# Changing a nanobody against a bacterial thioredoxin family protein

The surface the nanobody covers lies on a thioredoxin family protein from a Bacillota bacterium. It spans helical segments, strands and the adjoining loops, and it mixes nonpolar side chains with charged ones.

Target sequence, possibly a single domain: MPHEEARQSDVLTLTTENFDELAVRSPIPVLVEFGAPWCADCRRLDAAVGALAVRYRGTVRFGRVDVEREPKLAVLCGAGGLPSVLLMQKGRMYAHVGGALPLPHYERLLDRLLSGKPAGGRE

Starting nanobody: EVQLVESGGGLVQAGGSLGLSCSASGLNFLFAYNGWYRQAPGKQREFVARITFTETTKYADTVKGRFTISRDNAKNTVYLQMNSLKPEDTAVYYCSSEVGYDETYWGQGTLVTVSS

The predicted pose of the binder on its target:
């Protein structure tokens, strides 16, 4: 069984055509992964996102944007380097994280988001 | 606080063109749905145009083919280009920004008058 197909029901493929409905207008928070097939660090992030999608199933929606197939969407979201992760809530950016970070980093960000706390601590 | 400010309104002859802009402060347009509405004297405010985050557009039938909505995320500004104007387009034009699932913000409006 291909590991991407086993994860596909948990991580949506996001495109210019479905991004508004699935991410911007999502009734629950969304984590969006920006990556490309040729990007080695993106493959490491893919594994972390897969684990997150299982752990937060039903409370956070997970999606992946292939920046080679969706370059306009990548530009609109401000993806300057790969990989990157965008967290969204109620149609607003909660956090935008560059690089492939360890799994606990994303868990802390998601837990802060779900508890109603600010991402960066601006007071 | 969120503030939307329209500009570009004025008097124009029928058949002419006019460009409106709407700048936001206190609001990140990036994921907003932005729109234009108008209200003629004695009438209810009506939909004119809307643009989504991914630049998918929708227009009222009465303006389709004549008006174009666009946005510039770097300037946090949404635009309405109005061509082939008719006296029936005379109204106060309001920009809107729908942020999140159910939050909508409005500007104070800019008057467009189209004369024969």
């Amino acid at each position: 069984m291909p590991h991407e197909e086993a994860r596909q029901s948990d991580v949506l493929t996001l495109t210019t055509e479905n991004f508004d409905e699935l991410a911007v207008r999502s009734p629950i928070p969304v984590l969006v992964e920006f990556g490309a097939p040729w990007c080695a660090d993106c493959r490491r992030l893919d594994a972390a996102v897969g684990a997150l999608a299982v752990r937060y199933r039903g409370t956070v929606r997970f999606g992946r944007v292939d920046v080679e197939r969706e370059p306009k969407l990548a530009v609109l979201c401000g993806a300057g380097g790969l990989p990157s992760v965008l967290l969204m809530q109620k149609g607003r950016m909660y956090a935008h994280v560059g690089g492939a970070l360890p799994l606990p980093h994303y868990e802390r960000l998601l837990d802060r988001l779900l508890s109603g706390k600010p991402a960066g601590g601006r007071e | 606080e969120v503030q939307l400010v329209e500009s570009g309104g004025g008097l124009v002859q029928a058949g002419g063109s006019l460009g409106l802009s709407c700048s936001a402060s206190g609001l990140n347009f990036l994921f907003a749905y932005n729109g234009w509405y108008r209200q003629a004297p004695g009438k209810q405010r009506e939909f004119v145009a809307r643009i989504t985050f991914t630049e998918t557009t929708k227009y009222a039938d009465t303006v389709k083919g004549r008006f174009t909505i666009s946005r510039d995320n770097a300037k946090n500004t949404v635009y309405l280009q109005m061509n082939s104007l008719k006296p029936e387009d005379t109204a106060v034009y309001y920009c809107s920004s729908e942020v999140g699932y159910d939050e909508t913000y409005w500007g104070q409006g800019t008057l467009v008058t189209v004369s024969s």

Every structure and binding outcome here comes from prediction, and none from measurement. Residues are numbered sequentially along each chain, not by an antibody scheme. Each design is made from, and compared with, the parent sequence, meaning the best one so far.

## 1. Lys58Asn

Binder Lys58, in CDR2, has no persistent contact with the target. Seemingly, the Lys58Asn variant's predicted affinity is about the same as that of the parent sequence. Asparagine makes no lasting contact either, which may explain the indifference. The change is not kept.

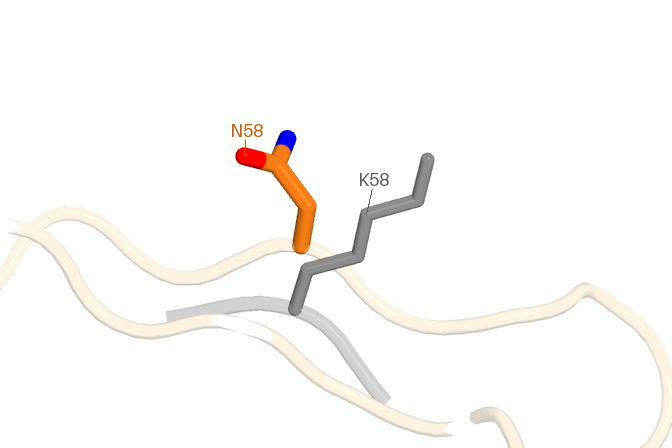
Lys58Asn, with the old side chain gray and the new one orange; target residues, blue in the close-ups, are too distant to be drawn here. Only one of the repeated predictions is pictured each time, with dashes for its possible hydrogen bonds; only those that persist from model to model count as bonds in the text.

## 2. Asn28Ser, Thr54Asp and Val99Tyr

Binder Asn28 makes no lasting contact, Thr54 grazes target Thr16, Lys72, Leu73 and Leu76, and Val99 rests against target Arg92. In this triple mutant, predicted binding is diminished, and the design is dropped. The complex cannot be modelled reliably. A new charge near the leucines or a bulky ring at 99 could be responsible, but the changes cannot be separated.

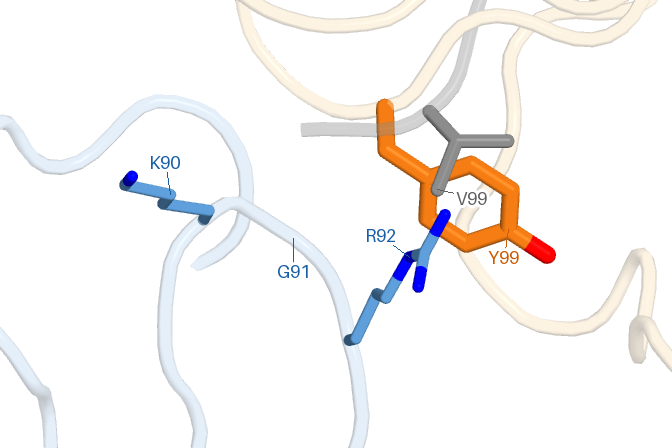
Val99Tyr beside target Lys90, Gly91 and Arg92.

## 3. Phe53Gln

Binder Phe53, in CDR2, lies against target Phe19, Val24, Leu73, Leu76 and Cys77. After Phe53Gln, predicted affinity is far lower, so phenylalanine stays. No dependable binding arrangement emerges. A flexible, polar amide is probably a poor substitute for a flat ring on this hydrophobic patch.

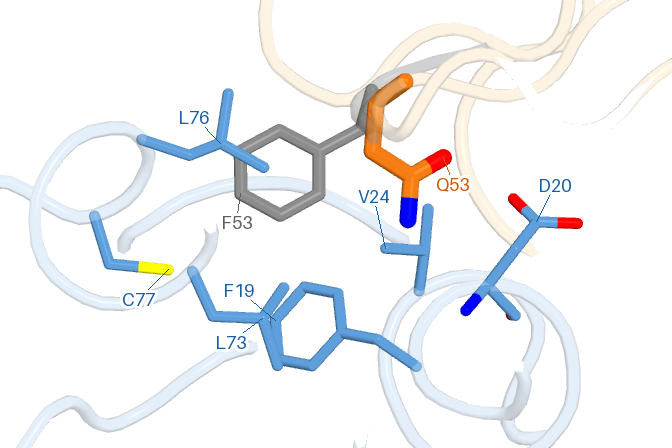
Phe53Gln with target Phe19, Val24, Leu73, Leu76 and Cys77.

## 4. Tyr33Met

Binder Tyr33, in CDR1, leans on target Asp20 and Arg25. Taken alone, the Tyr33Met variant may well bind more tightly than the parent sequence in the prediction, and it becomes the new parent.

Met33 only brushes Arg25, but CDR3 changes its contacts. Binder Gly100 trades a backbone hydrogen bond with target Lys90 for one with Arg25, and Tyr101 settles against target Pro27. The benefit may come from this rearrangement more than from methionine's own packing.

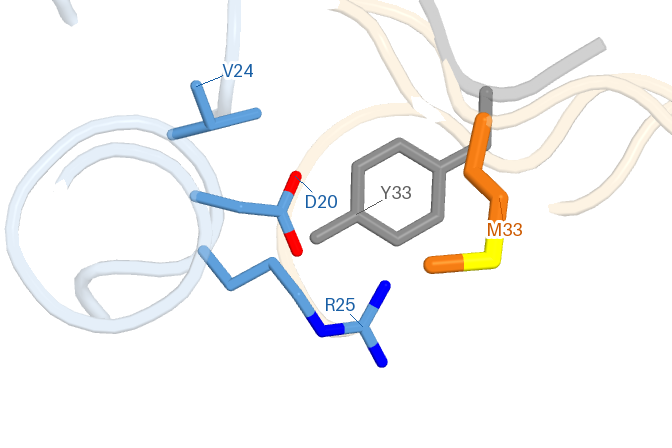
Tyr33Met with target Asp20, Val24 and Arg25.

## 5. Phe53Ile, Glu98Arg and Tyr105Asn

Binder Phe53 contacts target Phe19, Leu73, Leu76 and Cys77. In CDR3, Glu98 forms a salt bridge with target Arg25, and Tyr105 hydrogen-bonds to target Arg92. If this design is tested, it is expected to come out far behind the parent sequence, which stays in place.

The prediction finds no convincing complex. Arginine at 98 would face a like charge, and the other changes remove aromatic rings from the interface. Any of them could contribute.

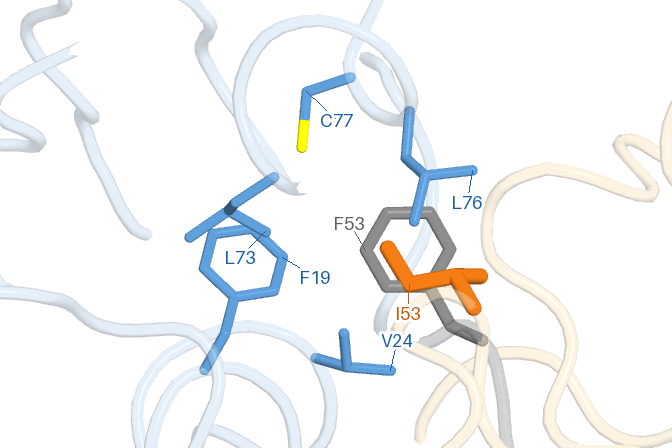
Phe53Ile with target Phe19, Val24, Leu73, Leu76 and Cys77.

## 6. Leu30Val, Phe31Trp and Met33Phe

In CDR1, Leu30 skims target Leu76 and Met33 skims Arg25, while Phe31 sits among target Phe19, Val24, Cys77, Met88, Gly91 and Met93. The binder with these changes is predicted to bind far more avidly than the parent sequence, and all three are carried forward.

Val30 still only skims Leu76. Trp31 lies against Cys77, Leu86 and Met88, and Phe33 covers Asp20, Val24 and Arg25. Binder Thr52 and the Thr54 backbone gain hydrogen bonds to target Asp20, while Phe53 loses Leu73. The larger rings plausibly fill the surface better, though no single change can be credited.

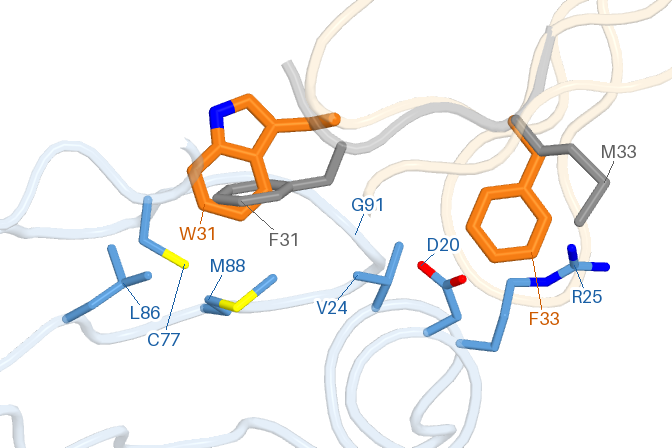
Phe31Trp and Met33Phe with target Asp20, Val24, Arg25, Cys77, Leu86 and Met88.

## 7. Tyr101Phe

Binder Tyr101, in CDR3, rests on target Pro27. Seemingly, the Tyr101Phe variant's computed affinity matches that of the parent sequence. Phenylalanine keeps the proline contact, suggesting that the hydroxyl adds little. Tyrosine is retained.

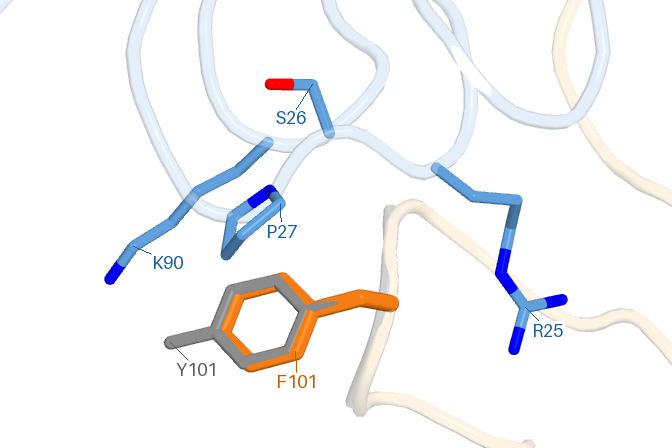
Tyr101Phe near target Arg25, Ser26, Pro27 and Lys90.

## 8. Lys58Asn

Binder Lys58 has no lasting target contact in the current parent sequence. In the Lys58Asn mutant, predicted binding is enhanced, and the change is adopted.

Asn58 also stays clear of the target. Elsewhere, binder Phe29 gains packing and a backbone hydrogen bond with target Met93, Trp31 reaches target Ala23, and Thr54 loses Thr16. The contacts do not explain how position 58 brings this about. The same change was neutral in design 1, so its effect appears to depend on the surrounding sequence.

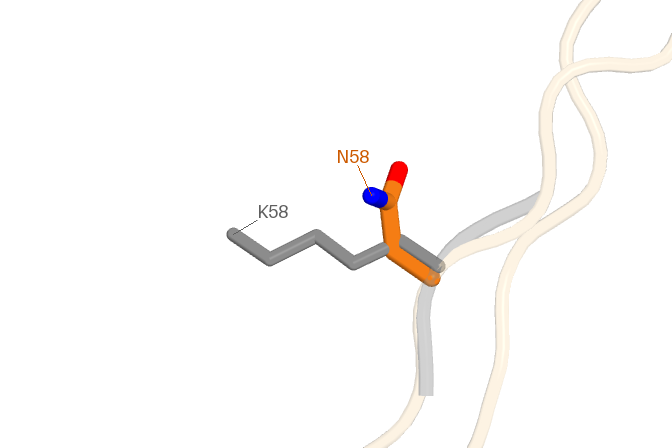
Lys58Asn, with no target residue near enough to be drawn.

## 9. Glu55Ser

Binder Glu55, in CDR2, lies along target Lys72 and forms a salt bridge with it. After Glu55Ser, modelled affinity is far lower, and glutamate stays.

Serine holds no contact with the target. The Thr54 backbone bond to Lys72 also disappears, as do the contacts of binder Trp31 with Cys77 and Tyr101 with Arg25. A long, negatively charged side chain seems to secure this edge of the interface.

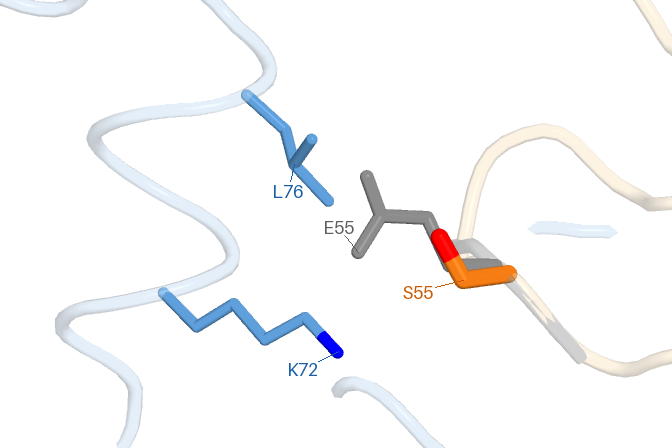
Glu55Ser with target Lys72 and Leu76.

## 10. Val99Ile

Binder Val99 sits against target Gly91 and Arg92. Taken alone, the Val99Ile variant may well bind as tightly as the parent sequence, according to the prediction. Isoleucine touches the same residues, so its extra carbon apparently finds nothing useful to fill. Valine is kept.

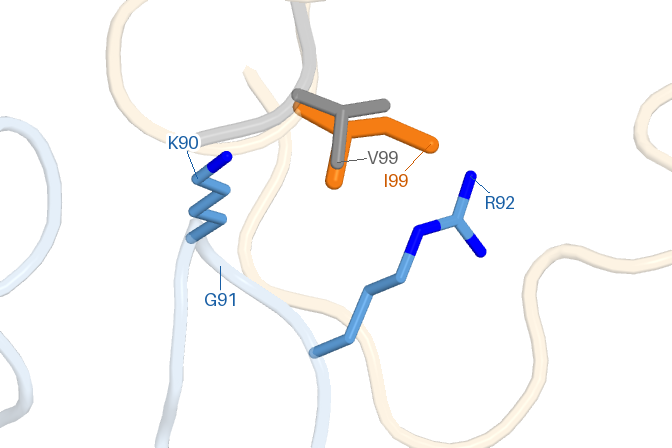
Val99Ile beside target Lys90, Gly91 and Arg92.

## 11. Thr52His, Phe53His and Tyr101Val

Binder Thr52 touches and hydrogen-bonds to target Asp20. Phe53 covers target Phe19, Val24, Leu76 and Cys77, and Tyr101 lies against Arg25 and Pro27. If tested, this design is predicted to finish far behind the parent sequence, so it is set aside.

Its position on the target is uncertain. Histidine at 53 would bring polar atoms onto the hydrophobic patch, but losing the threonine hydroxyl or the ring at 101 may matter too.

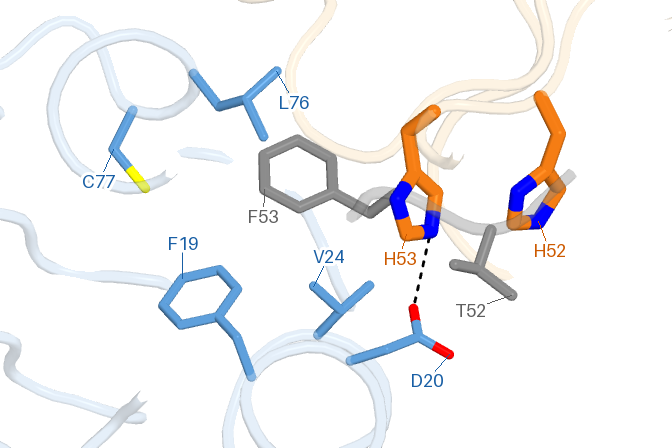
Phe53His and Thr52His with target Phe19, Asp20, Val24, Leu76 and Cys77.

## 12. Phe29Tyr

Binder Phe29, in CDR1, touches target Met93, and their backbones share a hydrogen bond. The binder with Phe29Tyr is expected to bind about as avidly as the parent sequence. Tyrosine preserves both interactions, and Trp31 picks up target Val32. The added hydroxyl seems tolerated without being useful, and the change is not kept.

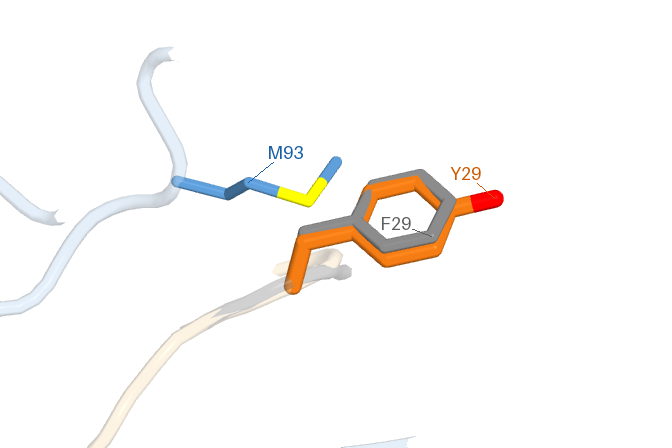
Phe29Tyr next to target Met93.

## 13. Glu103Tyr

Binder Glu103, in CDR3, forms a salt bridge with target Arg92. Seemingly, the Glu103Tyr variant's predicted affinity is far lower than that of the parent sequence, and glutamate stays. Tyrosine finds no stable partner. A new bond from the Phe53 backbone to target Asp20 apparently cannot make up for the lost charge pair.

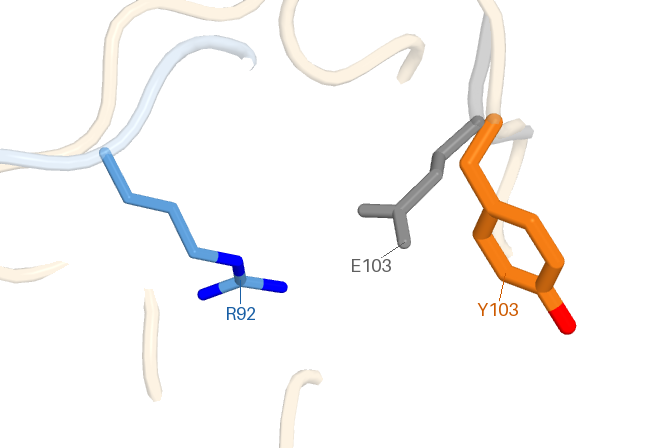
Glu103Tyr next to target Arg92.

## 14. Phe29Leu

Binder Phe29 meets target Met93 through packing and a backbone hydrogen bond. In the Phe29Leu mutant, computed binding is diminished, and the change is rejected.

Leu29 loses both interactions, and Trp31 loses target Phe19, Ala23 and Val24. In CDR2, the Phe53 backbone gains a bond to target Asp20 and Thr54 touches Thr16. The likely cost is a displaced CDR1, though the contacts do not show why leucine would move it.

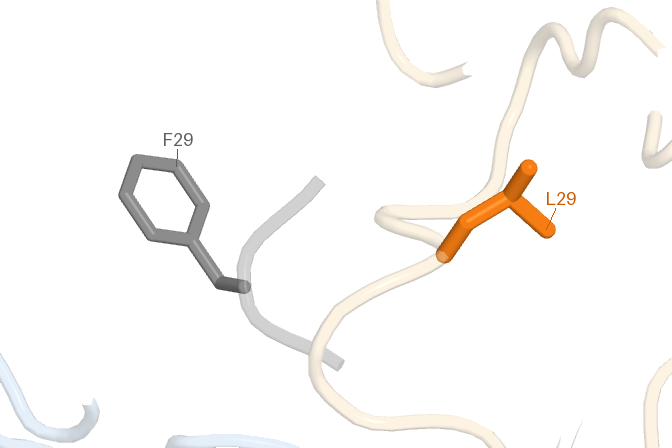
Phe29Leu, with the old binder laid onto the new pose and no target residue close enough to be drawn.

## 15. Phe33Val

Binder Phe33 covers target Asp20, Val24 and Arg25. After Phe33Val, predicted affinity is far lower, so phenylalanine stays.

Valine only grazes Asp20 and Arg25. Binder Trp31 exchanges Phe19 and Ala23 for Arg92 and Met93, and Phe29 loses its backbone bond to Met93. A short, branched side chain probably cannot span this surface or hold the rest of CDR1 in place.

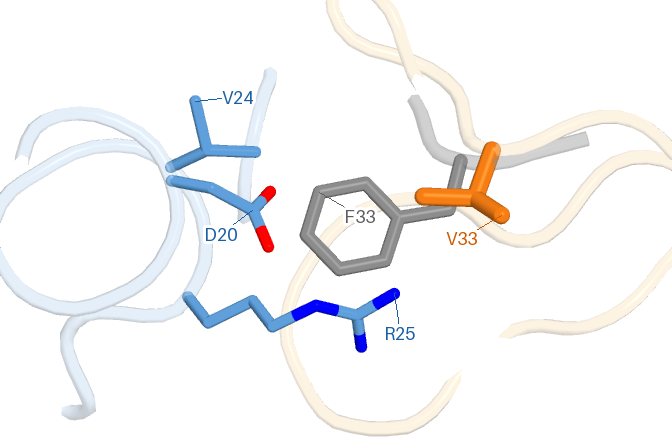
Phe33Val with target Asp20, Val24 and Arg25.

## 16. Phe33Pro, Phe53Asn and Tyr101Asp

Binder Phe33 contacts target Asp20, Val24 and Arg25, Phe53 the hydrophobic patch around Phe19, and Tyr101 both Arg25 and Pro27. Taken together, these changes may well leave the binder far weaker than the parent sequence in the prediction, and they are discarded.

No trustworthy complex is obtained. Replacing these rings with small or polar residues probably removes much of the packing, although each one's share is unknown.

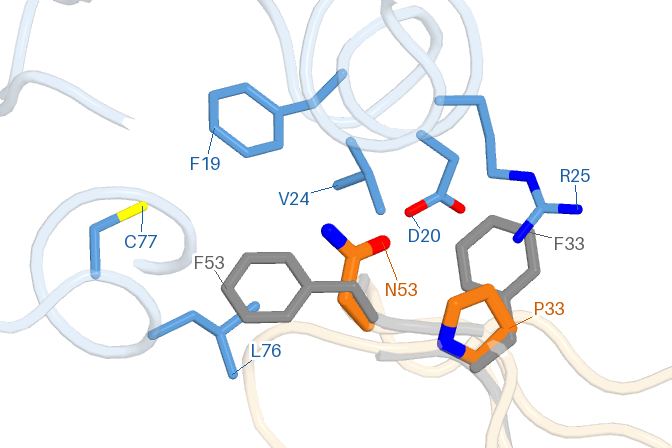
Phe53Asn and Phe33Pro, laid onto the earlier design's pose, with target Phe19, Asp20, Val24, Arg25, Leu76 and Cys77.

## 17. Phe53Trp

Binder Phe53 lies against target Phe19, Val24, Leu76 and Cys77. If Phe53Trp is tested, it is expected to come out far behind the parent sequence, so phenylalanine is retained.

Tryptophan adds Leu73 and a hydrogen bond to Asp20, but loses Cys77. Binder Phe29 lets go of Met93, and Trp31 shifts from Ala23 toward Gly91, Arg92 and Met93. The larger ring seems to gain its contacts by unseating CDR1.

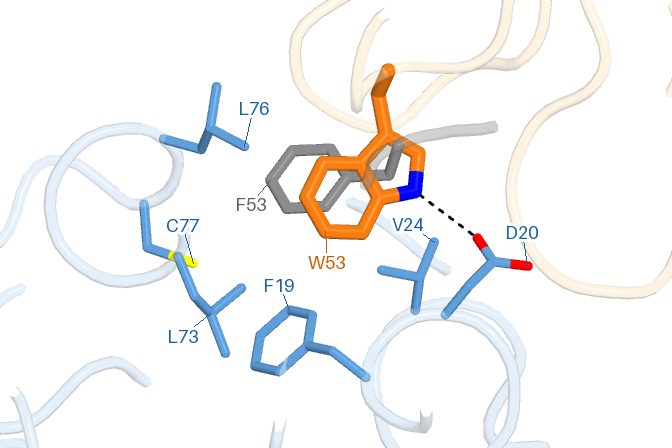
Phe53Trp with target Phe19, Asp20, Val24, Leu73, Leu76 and Cys77.

## 18. Phe29Lys, Phe33Val and Thr56Arg

Binder Phe29 holds target Met93, Phe33 covers Asp20, Val24 and Arg25, and Thr56 lightly touches Asp20. The binder with these changes is predicted to bind far less avidly than the parent sequence and is not carried forward.

Lys29 keeps both interactions with Met93, Val33 has no lasting contact, and Arg56 just reaches target Glu17. Binder Thr54 loses its backbone bond to Lys72. Phe33Val was very costly alone in design 15 and could account for this result.

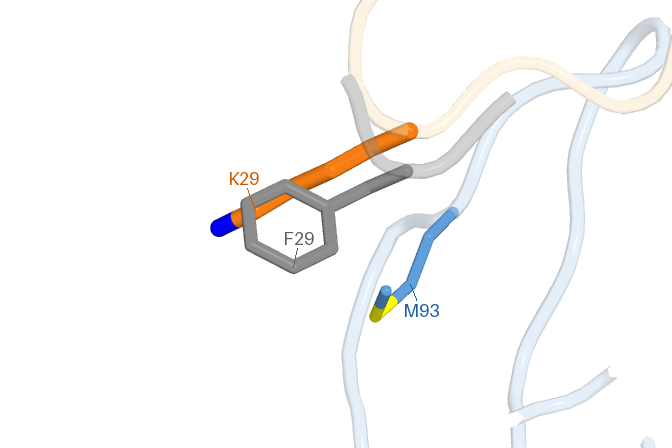
Phe29Lys next to target Met93.

## 19. Phe29Gly

Binder Phe29 lies against target Met93 and hydrogen-bonds to it through the backbone. Seemingly, the Phe29Gly variant's predicted affinity is about the same as that of the parent sequence, which stays unchanged.

Glycine gives up the packing but keeps the hydrogen bond. Tyrosine also kept that bond and leucine lost it, suggesting that backbone placement matters more here than the side chain.

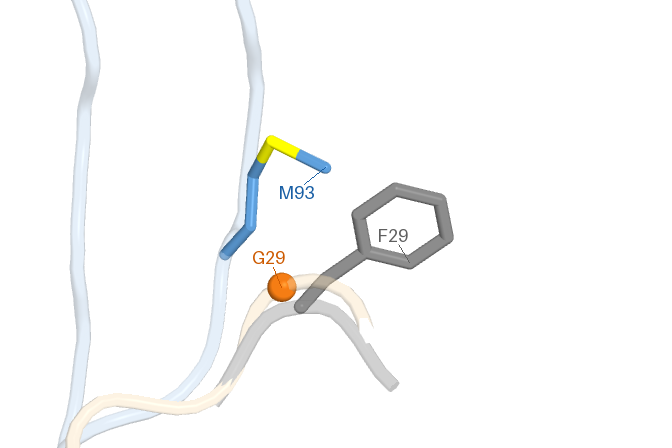
Phe29Gly next to target Met93.

## The resulting nanobody

Design 8 is the best overall. It differs from the start by Leu30Val, Phe31Trp, Tyr33Phe and Lys58Asn. Its predicted binding is far better than that of the starting nanobody, and its interface is modelled with confidence.

Final sequence: EVQLVESGGGLVQAGGSLGLSCSASGLNFVWAFNGWYRQAPGKQREFVARITFTETTNYADTVKGRFTISRDNAKNTVYLQMNSLKPEDTAVYYCSSEVGYDETYWGQGTLVTVSS

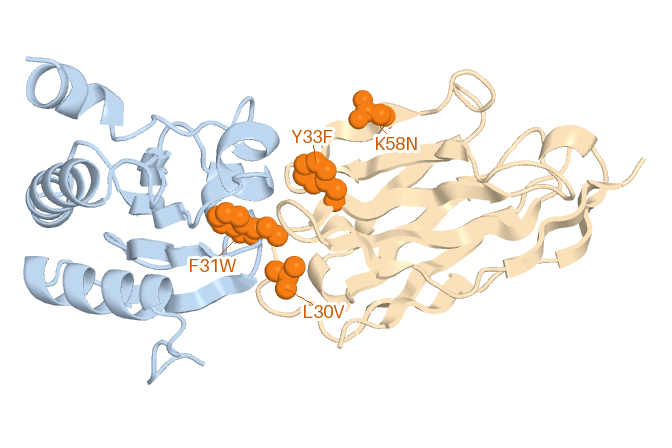
The whole final complex, with the target pale blue, the binder pale orange and the side chains that differ from the start as orange spheres.

## What this target asks of a binder

The predictions favor an aromatic core. Binder Phe53 fits the patch formed by target Phe19, Val24, Leu76 and Cys77, and Phe33 spans Asp20, Val24 and Arg25. Trp31 lies among Phe19, Ala23, Val24, Cys77, Leu86 and Met88, with a backbone bond to Gly91, although its contribution was never isolated.

Around this core, they favor acidic side chains facing the target's basic ones: Glu55 for Lys72, Glu103 for Arg92 and, on less direct evidence, Glu98 for Arg25. Binder Thr52 and Thr54 hydrogen-bond to target Asp20, Tyr105 to Arg92, and the Gly100 backbone to Arg25. Position 29 appears flexible in side chain provided its backbone still pairs with Met93. Position 99 accepts valine or isoleucine, and 101 accepts tyrosine or phenylalanine. Asn58 helps in the later background, for reasons that remain unclear.

The predictions argue against a polar or larger residue at 53, a short branched one at 33, leucine at 29, and removing the charge at 55 or 103. New contacts at one position are a poor trade when they pull CDR1 out of place.